Side-chain edits in a minibinder against a Bacillota bacteriocin

The binder covers a surface of helices and loops on a bacteriocin from Bacillota, where a tyrosine, a tryptophan and a proline lie among acidic and basic side chains. All structures and outcomes described here come from computer models, and none has been measured in the laboratory.

Target sequence: MISFLIGILSGCSHTTSTHTIQKDLSKDQIIETNYDDVLKKINQKEDFVLYIGRPDCKDCQEFEPYLKKYLKKNKGVYLYYFNIKEYRDQANSQEATKKEKSRYNQMRKKLDFSWTPTLKLVINGKFVDQYTFLDEDYYSLPSKKQKEKKQDYIDKLSSWLDQIYQD

Starting binder, 79 residues: MTPKERREALNEALRLAKNAAEQILERGDPEMSLLVLERELNKAIEAARGTGEEQRVRARAQEIREEVEGLVAEYEASQ

The two are predicted to dock like this:
Amino acid sequence: MISFLIGILSGCSHTTSTHTIQKDLSKDQIIETNYDDVLKKINQKEDFVLYIGRPDCKDCQEFEPYLKKYLKKNKGVYLYYFNIKEYRDQANSQEATKKEKSRYNQMRKKLDFSWTPTLKLVINGKFVDQYTFLDEDYYSLPSKKQKEKKQDYIDKLSSWLDQIYQD
Amino acid sequence: MTPKERREALNEALRLAKNAAEQILERGDPEMSLLVLERELNKAIEAARGTGEEQRVRARAQEIREEVEGLVAEYEASQ
Repeated sequence: MISFLIGILSGCSHTTSTHTIQKDLSKDQIIETNYDDVLKKINQKEDFVLYIGRPDCKDCQEFEPYLKKYLKKNKGVYLYYFNIKEYRDQANSQEATKKEKSRYNQMRKKLDFSWTPTLKLVINGKFVDQYTFLDEDYYSLPSKKQKEKKQDYIDKLSSWLDQIYQD
Repeated sequence: MTPKERREALNEALRLAKNAAEQILERGDPEMSLLVLERELNKAIEAARGTGEEQRVRARAQEIREEVEGLVAEYEASQ
């Protein structure tokens, strides 16, 4: 009976987020992972943030300093980095087999991303939210508007992570 | 909106679609370059639907698509 009182006392708020991950000072803040481990975390219903990127992506290279600045100011925030370079390069090579192209396409569908860098929030085995650094809408703006809006996209990183990692 | 203003807005939309695709390709993402191109070209085509500009916009969109697809093929051959 006591376990229901917390929900009752706070329940009626239509704006309260329930998507939180506890900060953990014992973890490295960027933890390298691989596809099999990501699928295991999803199947085990672990709550985590997945950082999908690749080192030869210029948007990822531009994004990384902003992420590192945030992490430096926010100890205990941690995320799992999945580097897709090997999958993408194999699928895009001239010698790529049908299997290699299919593997990459299935991975993109399974992880539900089309762009790097992308942060995915995974809660109870489900992708519930995402953040993309410079997205489709950004690049579709005229150059002057891109300049005016870029800081808003950068600031969105901090607000997105702040909502997830509370303490 | 006047017919001249409509034509100019459609020309600008087509130009921005091509520019977006080229920027994304320059940043090393040919897959997203083509996806964004199709989304933005289709917006221009839809805005022209049922107007006197529709056939012209469709033809120009096809020219842009072929040009960007050529740029993507060159990018992939250089990897």

The binder's first helix lies against target Pro142, Tyr139, Trp115 and a charged patch around Asp59. Its second helix meets target Arg108, Ser114, Trp115 and the stretch from Glu136 to Ser140. Each variant is made from, and compared with, the best design so far, called the incumbent. Edits always refer to binder residues.

Ala20Ile enlarges a first-helix residue that rests against target Tyr139. The edit is predicted to be very damaging. The model no longer places the binder reliably, perhaps because a branched side chain cannot fit where a methyl group sat.

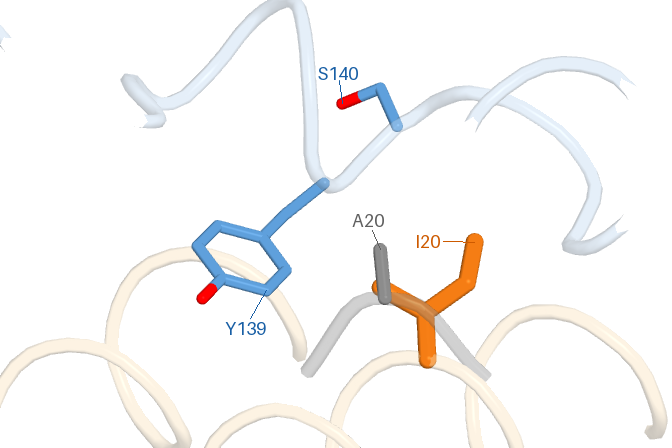
Ala20Ile near target Tyr139 and Ser140, with the old side chain gray, the new one orange and target residues blue. Here and below, any dashes link polar atoms that lie close in one sampled model; only those that persist from model to model count as bonds in the text.

Arg27Thr replaces a first-helix arginine that lies against target Lys58, Asp59 and Tyr139, forms salt bridges with Asp59 and Glu62, and hydrogen-bonds to Tyr139. This variant underperforms badly in silico. No dependable complex emerges, and threonine probably lacks the reach and charge to engage the acidic pair.

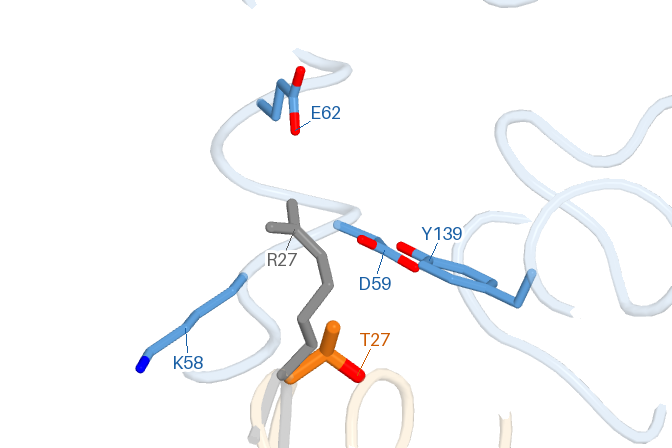
Arg27Thr overlaid on the incumbent's pose, with target Lys58, Asp59, Glu62 and Tyr139.

Ala20Tyr puts an aromatic ring in place of the alanine touching target Tyr139. The variant is predicted to bind far more weakly, and its position on the target is uncertain. Together with the isoleucine result, this suggests there is little spare room here.

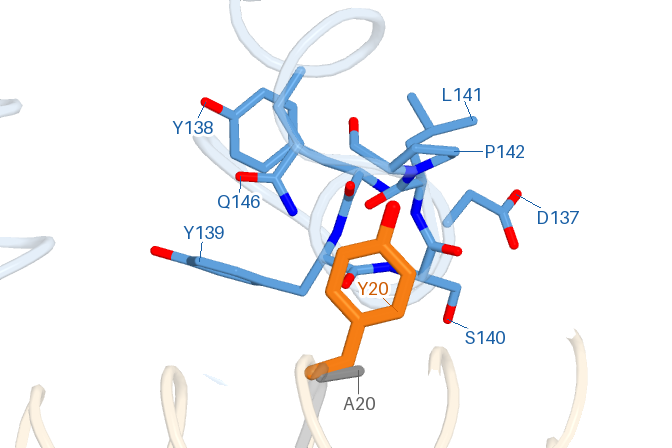
Ala20Tyr overlaid on the incumbent's pose, near target Tyr139 and its neighbors.

Glu31Met and Arg39Tyr change two second-helix residues. Glu31 pairs with target Arg108, while Arg39 lies along target Glu136 and forms salt bridges with it and Asp137. The combination is predicted to be severely damaging and yields no trustworthy arrangement. Both edits remove a complementary charge, but their effects cannot be separated.

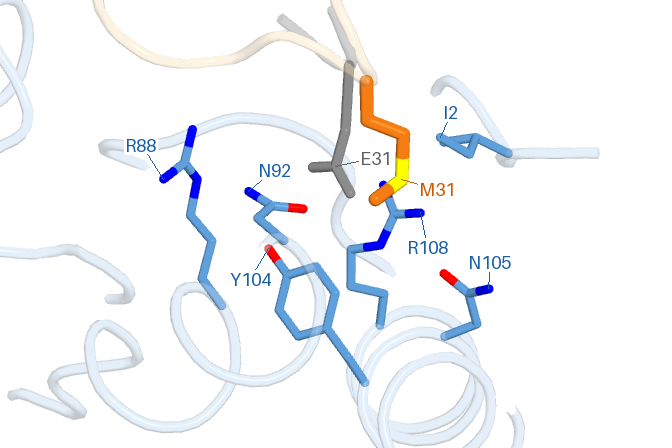
Glu31Met with target Arg88, Asn92 and Arg108 among the residues drawn.

Glu31Arg, made alone, reverses the charge facing target Arg108. Predicted binding is much weaker. The model cannot settle on a placement, plausibly because an attraction to this basic region has become a repulsion.

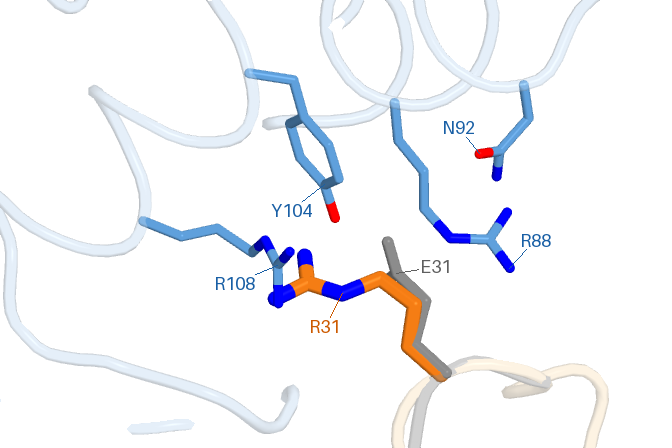
Glu31Arg overlaid on the incumbent's pose, with target Arg88, Asn92, Tyr104 and Arg108.

Ala21Gly and Ser33Ala alter one residue in each helix, neither in steady contact with the target. The pair is predicted to be advantageous, and this variant becomes the incumbent. The new residues also stay off the target. Elsewhere, Ala20 loses its contact with target Tyr139, and binder Glu40 no longer sits close to the like charge of target Glu136. A small shift in helix packing may be responsible, but direct contacts do not explain the gain, and neither edit can be credited alone.

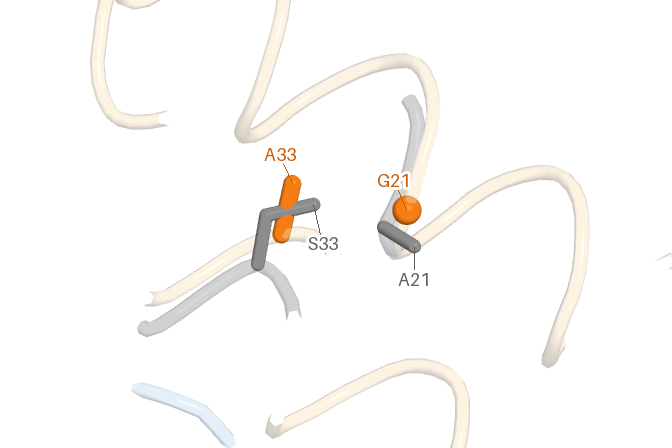
Ala21Gly and Ser33Ala, with no target residue close enough to be drawn.

Leu16Met and Glu31Lys are applied to this new incumbent. Here Leu16, in the first helix, touches target Pro142, and Glu31 forms a salt bridge with target Arg88 and a hydrogen bond with Asn92. In silico, the variant underperforms by a wide margin. The binder adopts a different pose, with Met16 against target Lys58 and Lys31 lacking a stable partner. Charge reversal is a likely contributor, as with Glu31Arg, although the methionine may also matter.

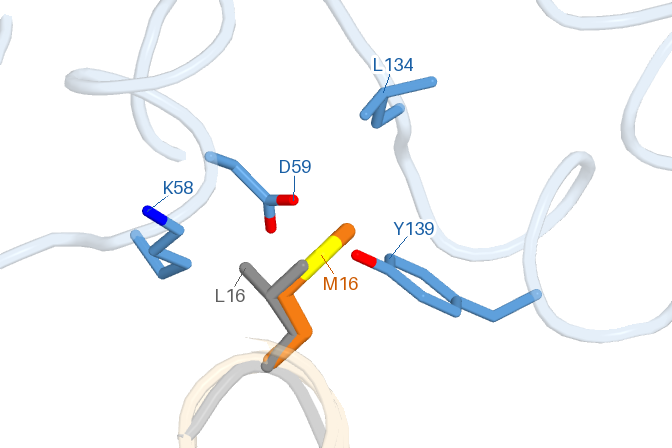
Leu16Met with the previous binder overlaid on the new pose, near target Lys58, Asp59, Leu134 and Tyr139.

Leu16Ile and Gln23Ile change the leucine on target Pro142 and a first-helix glutamine that rests on target Tyr139 and hydrogen-bonds to Gln146. Together they are predicted to be highly damaging, leaving the binding mode unresolved. Isoleucine cannot supply that hydrogen bond, and its branching near the backbone may fit either site poorly.

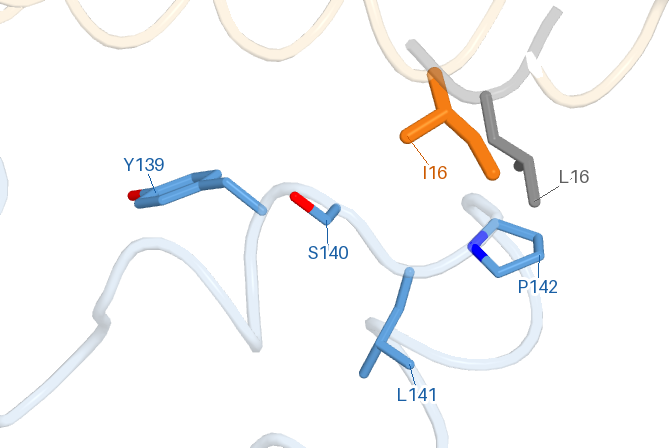
Leu16Ile beside target Tyr139, Ser140, Leu141 and Pro142.

Leu16Phe and Arg27Lys enlarge the residue on target Pro142 and swap the base that bridges target Asp59 and Glu62. Much weaker binding is predicted, with no reliable docking. Lysine keeps the charge but may not span both acids as arginine's broad guanidinium group does. The phenylalanine could equally be at fault.

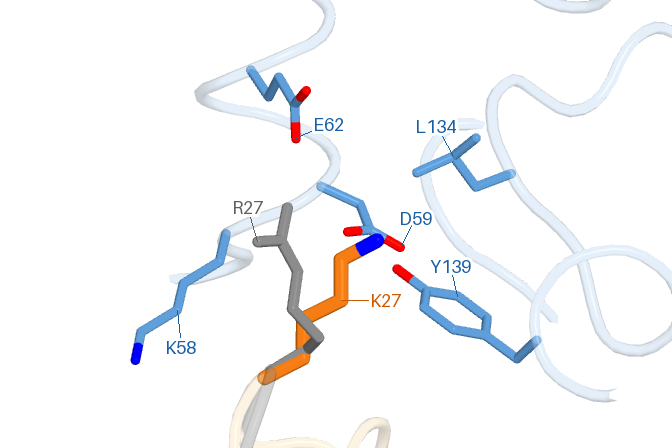
Arg27Lys overlaid on the incumbent's pose, with target Lys58, Asp59, Glu62, Leu134 and Tyr139.

Gln23Leu and Val36Asn replace the glutamine contacting target Tyr139 and Gln146 and a second-helix valine lying against target Glu136. The variant strongly underperforms in silico, and the model is unsure where it sits. Losing either the glutamine's hydrogen bond or the valine's nonpolar packing could account for this.

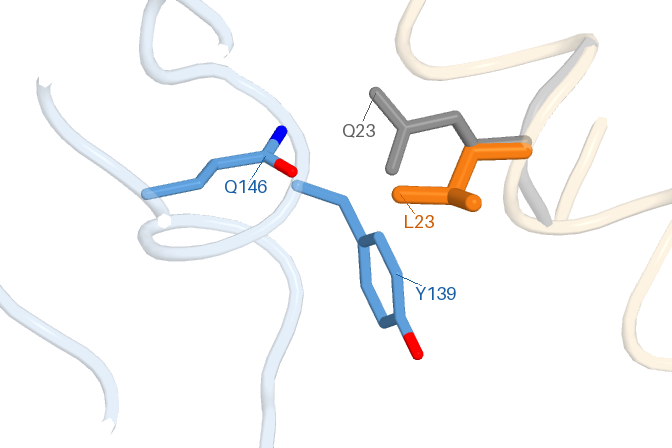
Gln23Leu overlaid on the incumbent's pose, with target Tyr139 and Gln146.

Arg27Leu and Arg39Tyr remove the arginines that pair with target Asp59 and Glu62 and with target Glu136 and Asp137, respectively. This variant is predicted to bind far more weakly. It has no well-defined pose, probably because neutral side chains leave both acidic patches without a countercharge.

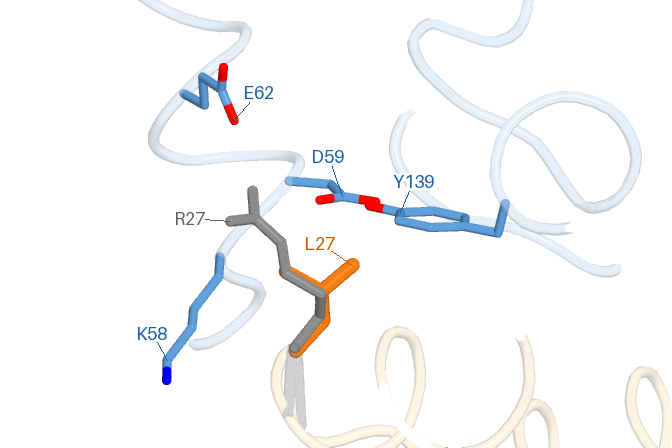
Arg27Leu overlaid on the incumbent's pose, with target Lys58, Asp59, Glu62 and Tyr139.

Glu12Leu changes a first-helix residue with no persistent target contact. The edit is predicted to be very damaging, and the complex is no longer modelled with confidence. The interface contacts offer no explanation.

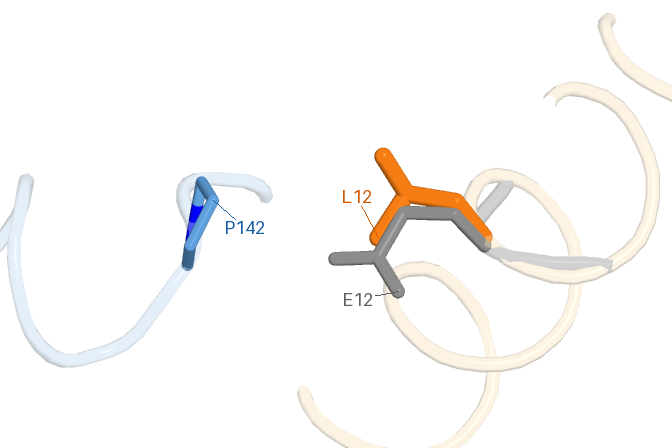
Glu12Leu overlaid on the incumbent's pose, near target Pro142.

Glu40Gln neutralizes a second-helix residue that touches target Ser140. The variant is predicted to bind more tightly and becomes the incumbent. Gln40 hydrogen-bonds to both target Glu136 and Ser140, and Ala20 regains its contact with Tyr139. Binder Arg39 loses its packing against Glu136 and its salt bridge to Asp137, but still pairs with Glu136. The gain likely arises because an amide can donate a hydrogen bond to a carboxylate that glutamate would tend to repel.

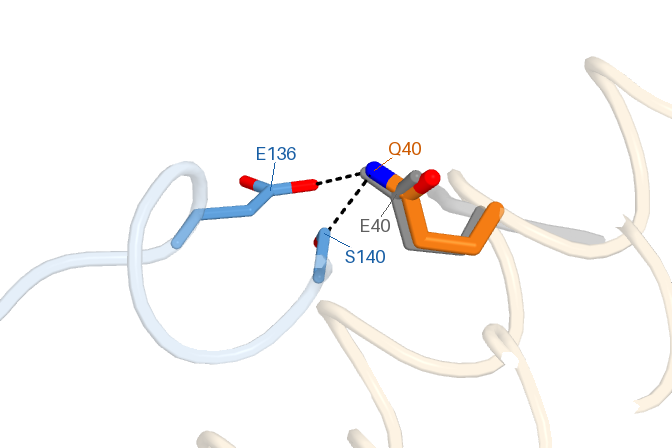
Glu40Gln with target Glu136 and Ser140.

Arg39Gln places an amide at the neighboring position, where arginine forms the salt bridge with target Glu136. It falls far short of the incumbent in silico. Gln39 still touches Glu136 but cannot form an ion pair. Positive charge therefore seems important here, consistent with both variants carrying Arg39Tyr.

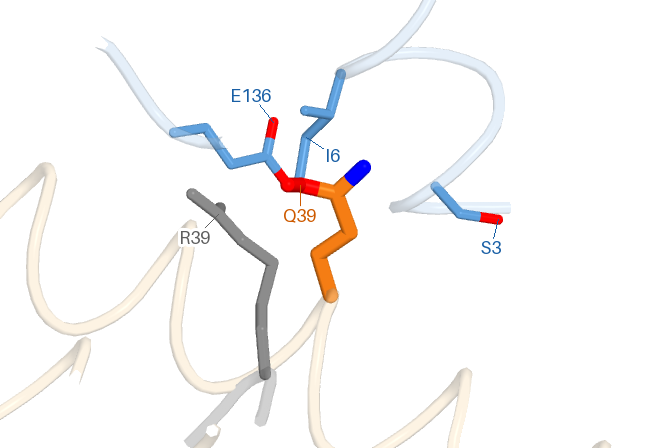
Arg39Gln with target Ser3, Ile6 and Glu136.

Leu16Lys and Glu26Asp change the leucine on target Pro142 and a first-helix glutamate that makes a backbone hydrogen bond with target Lys58. The prediction is for much weaker binding, without a credible placement. Lysine may suit the nonpolar proline poorly, and aspartate is less favorable in a helix, but neither effect is isolated.

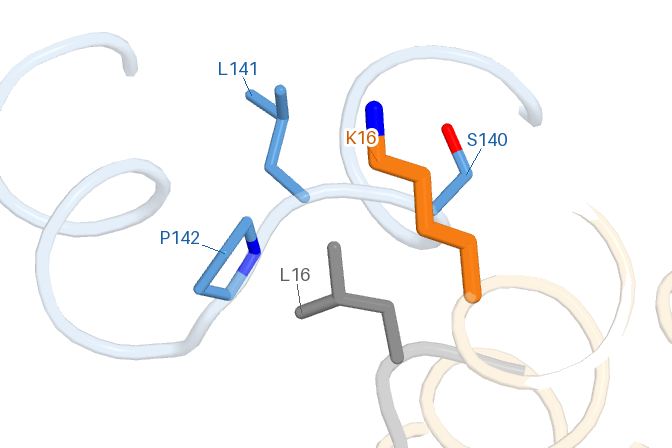
Leu16Lys beside target Ser140, Leu141 and Pro142.

Arg15Met and Val36Ala alter a first-helix residue with no lasting target contact and the valine that now touches target Trp115 and Glu136. The pair is predicted to be strongly damaging. Met15 remains off the target, and Ala36 keeps both neighbors. Binder Arg27 gains a hydrogen bond to target Tyr139, and binder Asp29 gains salt bridges to target Arg54 and Arg88, while the Glu26 backbone bond to Lys58 and the Gln40 bond to Glu136 disappear. Alanine may fill the site less well, although these mixed changes do not clearly explain the result.

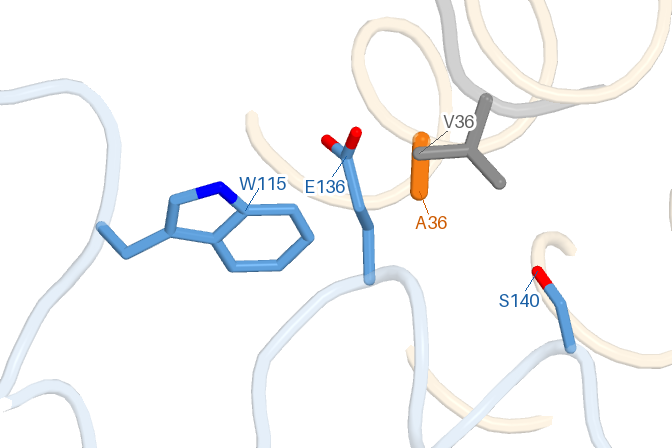
Val36Ala with target Trp115, Glu136 and Ser140.

The best design overall carries Ala21Gly, Ser33Ala and Glu40Gln. It far outperforms the starting binder in silico, and its interface is modelled with confidence.

Final sequence: MTPKERREALNEALRLAKNAGEQILERGDPEMALLVLERQLNKAIEAARGTGEEQRVRARAQEIREEVEGLVAEYEASQ

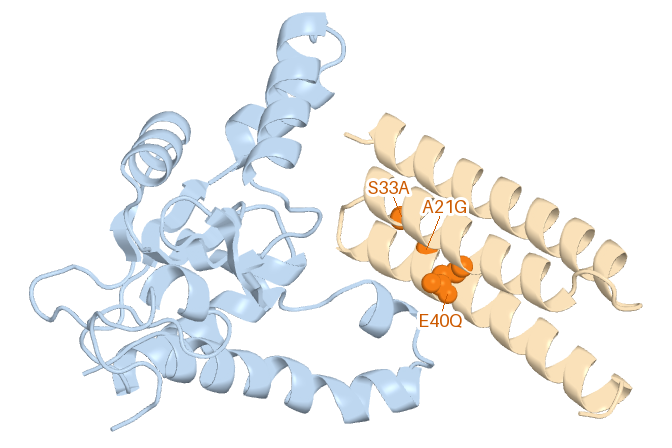
The final complex, with the target pale blue, the binder pale orange and side chains that differ from the start as orange spheres.

The predictions favor a binder that matches this target's charges: arginine at position 27 for target Asp59 and Glu62, glutamate at 31 for Arg88 and Asn92, and arginine at 39 for Glu136. At position 40 they prefer glutamine to glutamate, giving hydrogen bonds to Glu136 and Ser140. Around target Tyr139, they favor a small alanine at 20 and keeping Gln23, which also reaches Gln146.

Binder Leu16 on target Pro142, Ile24 on Trp115 and Tyr139, Met32 on Ser114 and Trp115, and Val36 on Trp115 and Glu136 supply nonpolar packing. The evidence for these and for Gln23 is weaker, because positions 16, 23 and 36 change only alongside other edits, and 24 and 32 are never varied. Away from the interface, the predictions favor Gly21 with Ala33, and retaining Glu12. They argue against bulk at position 20, positive charge at 31, and neutral side chains at 27 or 39.